Interviewer: The target is a bacterial Pleckstrin homology domain-containing protein from Parabacteroides.

Target sequence: MGNQCFFNRITLEVYFVLQAPMSLKLGDDKLTICKLAGIKEIPFSAIEKIEPYKDYHSDIRLMGNGGFLGYTGLFRNKELGKYTAFVGNYSQAFYIRTKSGKIYVTSSEQREEIIRQIQLKL

Starting binder: HMTYAEQFLALVERFEKEGGSPEEAELLIIFGFSTLIDMLERHQDYGEPFDEEEALKVVKAIARLQGDEAAVDEMWNTLMNQ

The predicted pose of the binder on its target:
């Protein structure tokens, strides 16, 4: 029970995090991407462009999981370029191009509303 | 105070020792990639030193979980070219 109890506590904590849906949090001045390991905050002031992402069928996975339970990793599209993915469902995907040139692709059932709200604040 | 890499590696050790479902293995693989991305972002966003030894352990563990240990070099090269 001793060492296995401690190890089981760590497993339970990760299990709880993995049961939580990956989520996007739309704040007053930033978009927060809640990841399994950490968060990514993207201030609206850092956003150059945000649009639905539809041309994903020929994407190349550089380093990431194969899409069994979603997509996390580094990917590349012929036209969009290299991007960091945190995608649950590509049919609901959108991309964020930052002013630094970094590109993020994520997804939401509320994609169109999130895009609209962020574009209003750009 | 455990880093995400330490938490991930501990879970992989348990999984390899005690076994688990294919779904658990996939969730661990996703956690491993999320951990690598978090390490990159913390380095890029906050200037934290990038711990190559720790990152390589995570890459190797992901490759073992995927059953493709030959993929280590490709993943490492991708990570180091960021």
């Amino acid at each position: 029970m001793g060492n296995q109890c401690f190890f089981n506590r760590i497993t339970l904590e990760v299990y709880f995090v993995l049961q939580a849906p990956m989520s996007l949090k739309l704040g007053d001045d930033k978009l927060t991407i809640c990841k399994l390991a950490g968060i990514k905050e993207i201030p609206f002031s850092a956003i150059e462009k945000i649009e639905p992402y539809k041309d994903y069928h020929s994407d190349i996975r550089l380093m990431g999981n194969g899409g069994f339970l979603g997509y996390t990793g580094l990917f590349r599209n012929k036209e969009l370029g290299k991007y960091t993915a945190f995608v649950g469902n590509y049919s609901q995907a959108f991309y964020i191009r930052t002013k630094s040139g970094k590109i993020y692709v994520t997804s939401s059932e509320q994609r169109e509303e999130i895009i609209r709200q962020i574009q209003l604040k750009l | 105070h455990m880093t995400y890499a330490e938490q991930f590696l501990a879970l992989v050790e348990r999984f390899e020792k005690e076994g688990g479902s294919p779904e658990e293995a996939e969730l661990l693989i996703i956690f491993g990639f999320s951990t690598l991305i978090d390490m990159l972002e913390r380095h890029q966003d906050y200037g934290e030193p990038f711990d190559e030894e720790e990152a390589l352990k995570v890459v190797k563990a992901i490759a073992r979980l995927q059953g493709d240990e030959a993929a280590v070099d490709e993943m490492w090269n991708t990570l180091m070219n960021q």

Designer: Every structure and binding outcome discussed here is a computational prediction rather than a measurement.

Interviewer: The first trial is M75W, in the binder's fourth helix. What happens?

Designer: The methionine rests against the target's M63. With tryptophan there, computed binding goes down sharply, and no reliable bound arrangement emerges. A large, rigid ring probably cannot reproduce the fit of a flexible methionine. The starting design remains the incumbent, the best so far, on which the next substitution is made.

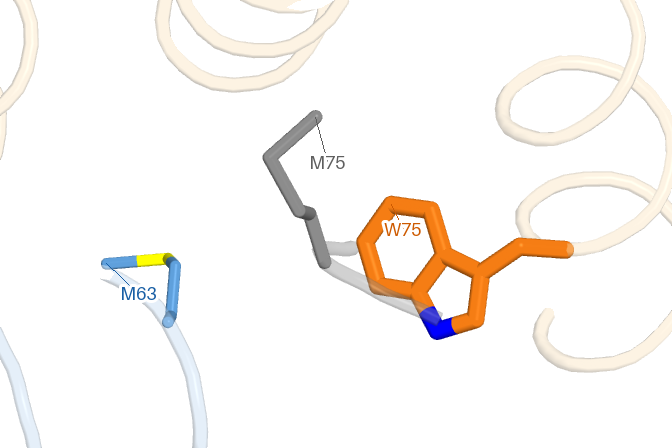
M75W overlaid on the earlier pose beside target M63, with the old side chain gray, the new one orange and the target residue blue. In every panel, a dashed line is a polar contact in that particular model; a bond that most other predictions lack is treated as absent in the text.

Interviewer: What about S34I, in the binder's second helix?

Designer: The serine hydrogen bonds to the backbone of target A37. Computed binding goes far down, and the binder's placement becomes uncertain. Isoleucine's side chain cannot form hydrogen bonds, so it likely leaves that polar backbone without a partner.

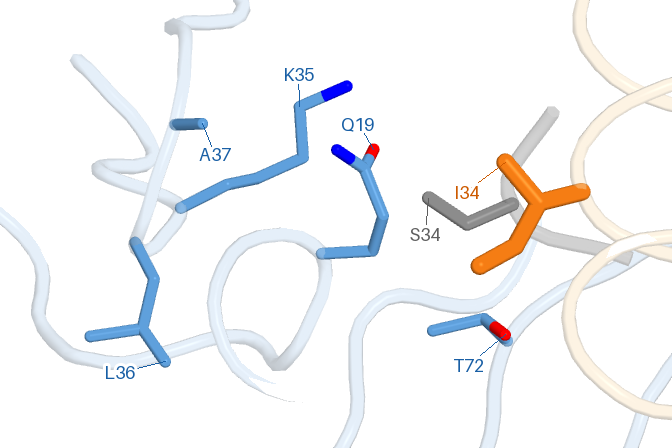
S34I with target Q19, K35, L36, A37 and T72.

Interviewer: And next door, F33Y?

Designer: The phenylalanine lies along target M63, G64 and N65. Computed binding goes up, and F33Y joins the incumbent. Tyrosine touches the same residues, so the local contacts do not explain the gain, though its hydroxyl may suit this partly polar surface. Elsewhere, binder E24 and L28 reach target L12, while binder L27 leaves target L69 and binder I37 leaves target L74.

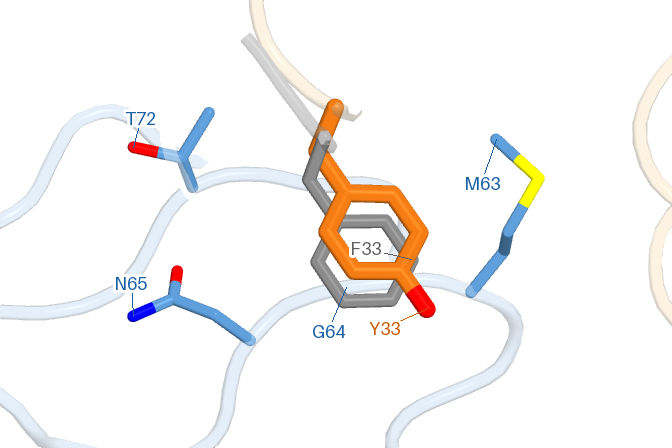
F33Y with target M63, G64, N65 and T72.

Interviewer: With Y33 in place, how does T35I fare on the same helix?

Designer: The threonine only grazes target A37. This substitution sends computed binding down. Isoleucine makes fuller contact with A37, but binder S34 stops packing there, and binder E24 and L28 lose target L12. The added contact may come at its neighbours' expense.

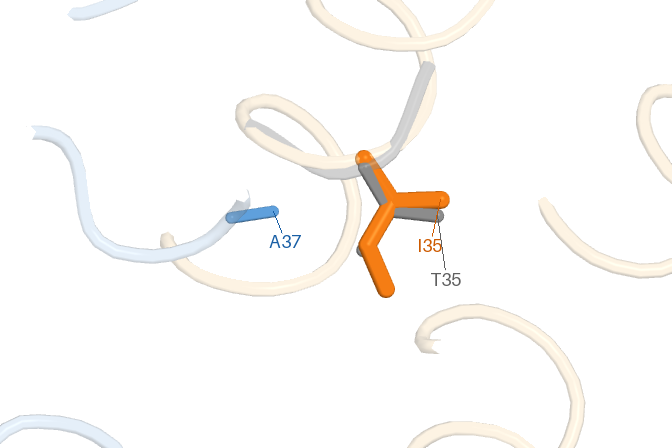
T35I beside target A37.

Interviewer: What does D38N do, a turn further along?

Designer: The aspartate sits against target A37. Computed binding stays about level, and the incumbent is kept. Asparagine preserves the contact, suggesting that the negative charge matters little here. Binder R14 gains a salt bridge to target E13, while binder E24 and L28 come away from target L12.

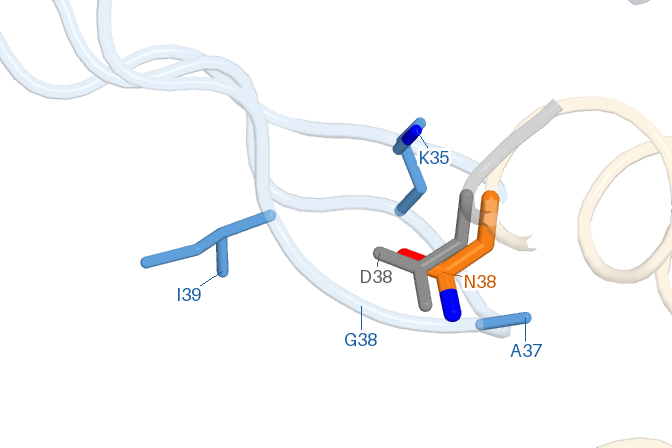
D38N with target K35, A37, G38 and I39.

Interviewer: How about D45Y, late in the second helix?

Designer: This aspartate forms a salt bridge with target K40. Computed binding goes down steeply, with no dependable model of the complex. Tyrosine removes the charge and adds bulk, and either could be costly next to the target's lysines.

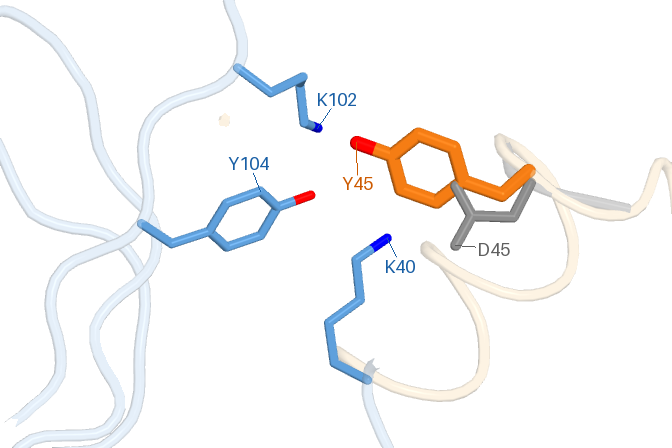
D45Y overlaid on the earlier pose, with target K40, K102 and Y104.

Interviewer: Back on the binder's fourth helix, what comes of L79A?

Designer: The leucine presses against target M63. Computed binding goes down a long way, and the prediction cannot place the binder with confidence. Alanine is probably too short to help bury that methionine.

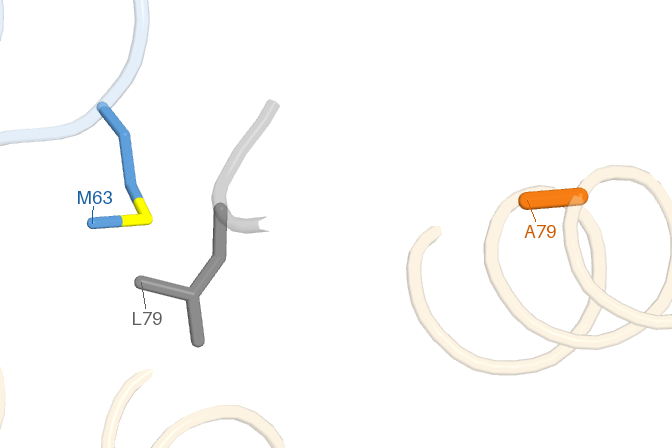
L79A overlaid on the earlier pose beside target M63.

Interviewer: And M75V, a turn away?

Designer: The binder's methionine also contacts target M63, and with valine computed binding goes far down. Valine still touches M63, but contacts shift elsewhere: binder L27 trades target F16 for L69, and binder E24 loses target L12. Since both larger and smaller replacements do badly, methionine's reach and flexibility seem to matter.

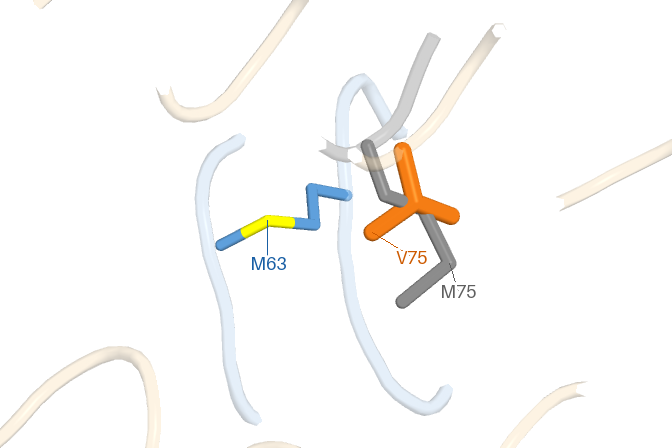
M75V beside target M63.

Interviewer: The next trial pairs L28F with F31L in the second helix. What is the result?

Designer: Binder L28 touches target L12, and binder F31 covers target L36 and A37. Together the substitutions take computed binding down sharply. F28 meets target I10 and V14 instead, while L31 has no consistent partner. The helix may sit less well, but this trial alone cannot divide the blame.

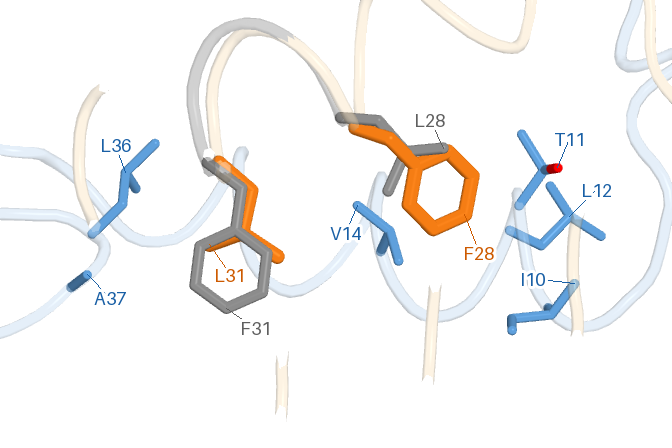
L28F and F31L with target I10, T11, L12, V14, L36 and A37.

Interviewer: What about Q82G, at the binder's C-terminus?

Designer: The glutamine leans on L74 in a target strand. Computed binding goes down. Glycine merely brushes target K82, so the loss of side-chain packing is the likely cost.

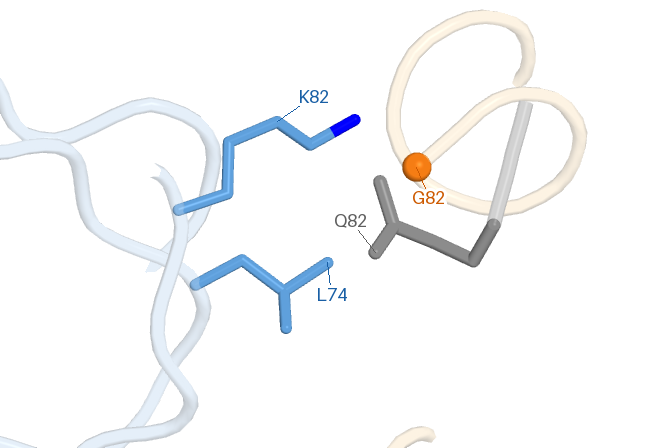
Q82G with target L74 and K82.

Interviewer: How does E26K do, early in the second helix?

Designer: The incumbent's glutamate lies against F68 in a target loop. Reversing the charge brings computed binding down. Lysine keeps that contact, but binder E23 loses target F68 and binder L28 loses target L12. The loop may prefer a hydrogen-bond acceptor here, which lysine's side chain is not.

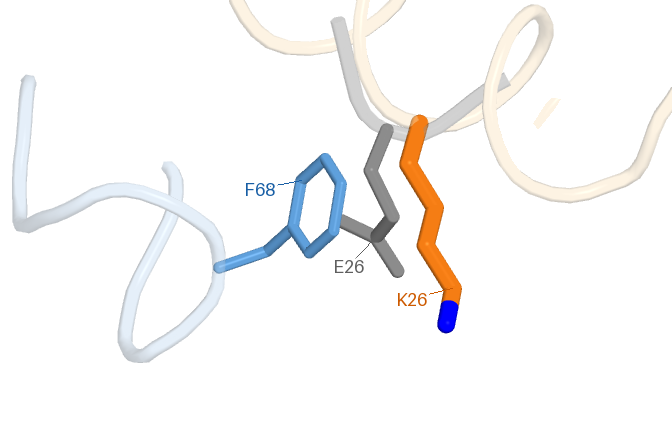
E26K beside target F68.

Interviewer: And E26I?

Designer: It replaces the same glutamate beside target F68. Computed binding goes down heavily, and no convincing complex appears. A hydrophobic residue might seem a natural partner for phenylalanine, but both trials suggest that the glutamate's polar end matters.

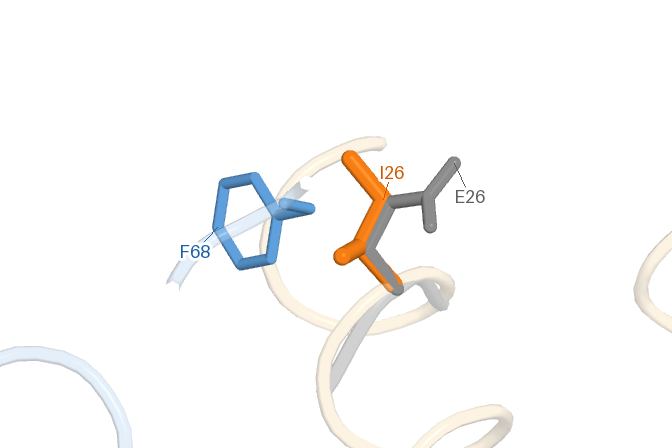
E26I overlaid on the earlier pose beside target F68.

Interviewer: What does F31L do by itself?

Designer: The binder's ring spans target L36 and A37. With leucine, computed binding goes down. It holds L36 but misses A37, so the broader ring probably covers this loop better. The drop is smaller than for the earlier pair, implying that L28F adds harm there.

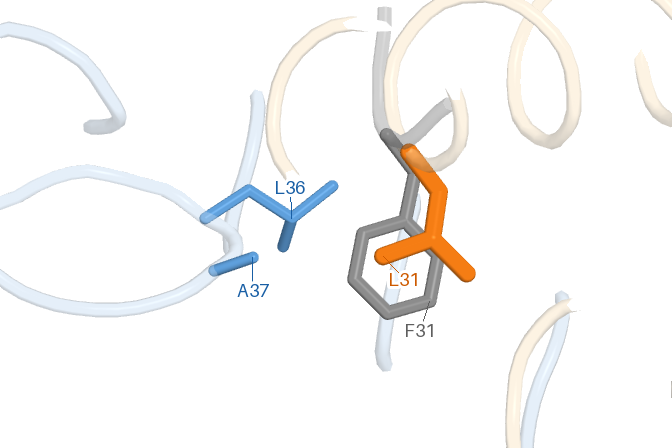
F31L with target L36 and A37.

Interviewer: What about F31M together with E41W, also in the second helix?

Designer: Binder F31 has those same loop contacts, while binder E41 forms a salt bridge with target K35 and touches target K40. Computed binding goes far down, leaving the binder without a trustworthy position. Losing the ring, losing the charge or adding tryptophan's bulk could each contribute.

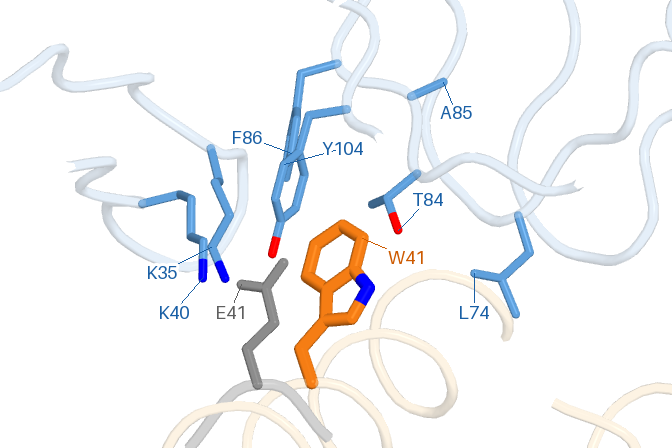
E41W with target K35, K40, L74, T84, A85, F86 and Y104.

Interviewer: And E41Q alone?

Designer: This changes the glutamate that meets target K35 and K40. Computed binding again goes down sharply, with no reliable contacts to inspect. Glutamine is nearly the same size but neutral, which points to charge as the important feature.

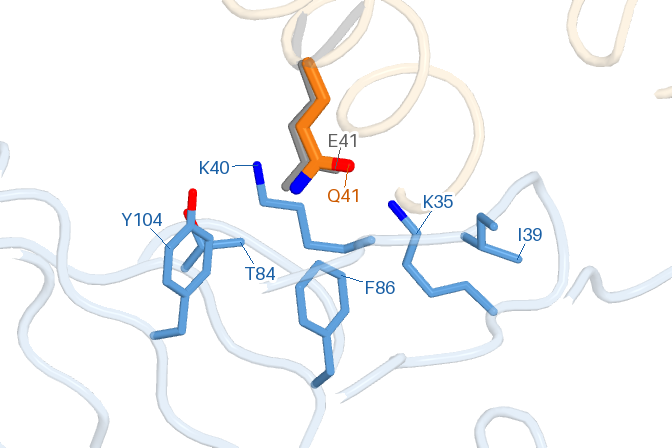
E41Q overlaid on the earlier pose, with target K35, I39, K40, T84, F86 and Y104.

Interviewer: How does S34E fare together with T35I?

Designer: Binder S34 nestles against target A37 and hydrogen bonds to its backbone, while binder T35 skims the same alanine. Computed binding goes up, and both substitutions enter the incumbent.

E34 lies against target K35 and L36 and hydrogen bonds to the backbone of L36 and A37, whereas I35 hardly reaches A37. Binder E26 also gains hydrogen bonds to target N65 and the F68 backbone, plus contact with G67. Some packing disappears, including binder D38 against target A37.

Because T35I alone lowers computed binding on this background, S34E appears responsible for the gain, although it is never tried alone. Its carboxylate probably accepts hydrogen bonds from the loop's backbone amides. That also fits S34I: the site seems to allow a larger side chain if it can satisfy the backbone.

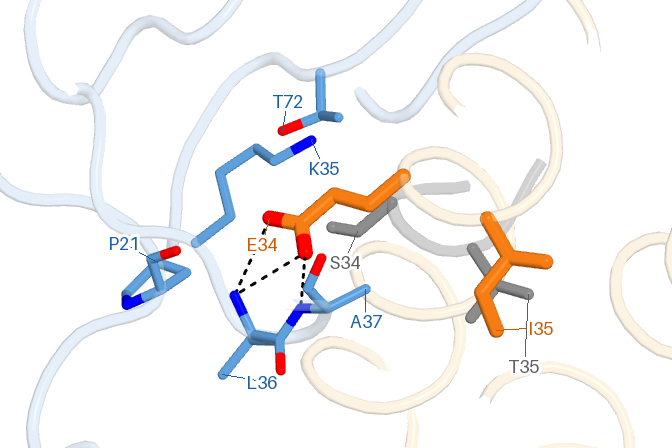
S34E and T35I with target P21, K35, L36, A37 and T72.

Interviewer: Which design is best overall?

Designer: The one carrying F33Y, S34E and T35I. Its computed binding is far above that of the start, and its interface is confidently predicted.

Final sequence: HMTYAEQFLALVERFEKEGGSPEEAELLIIFGYEILIDMLERHQDYGEPFDEEEALKVVKAIARLQGDEAAVDEMWNTLMNQ

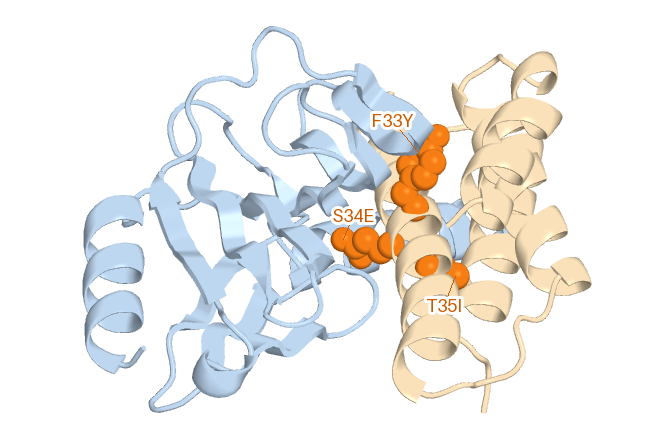
The whole final complex, with the target pale blue, the binder pale orange and the F33Y, S34E and T35I side chains as orange spheres.

Interviewer: What does this target want from a binder?

Designer: The predictions favor an interface carried mainly by the binder's second helix, with acidic side chains in two roles. Glutamates at 26 and 34 hydrogen bond to the backbone of target loops, at F68 and L69 and at L36 and A37 respectively. Binder E41 and D45 pair with target lysines, K40 and K102 in the final model. The charge at binder position 38 seems dispensable.

They also favor aromatic rings on that helix: phenylalanine at 31 over target L36 and A37, and tyrosine at 33 along target M63 to N65. From the fourth helix, binder M75 and L79 supply hydrophobic packing around target M63, and the terminal Q82 adds contact with target L74.

The predictions argue against removing the acids at binder positions 26, 41 and 45, shrinking 31, 79 or 82, putting tryptophan or valine at 75, or using isoleucine at 35 without E34. They also discourage hydrophobic side chains at 26 and 34, where the target's backbone appears to need a polar partner.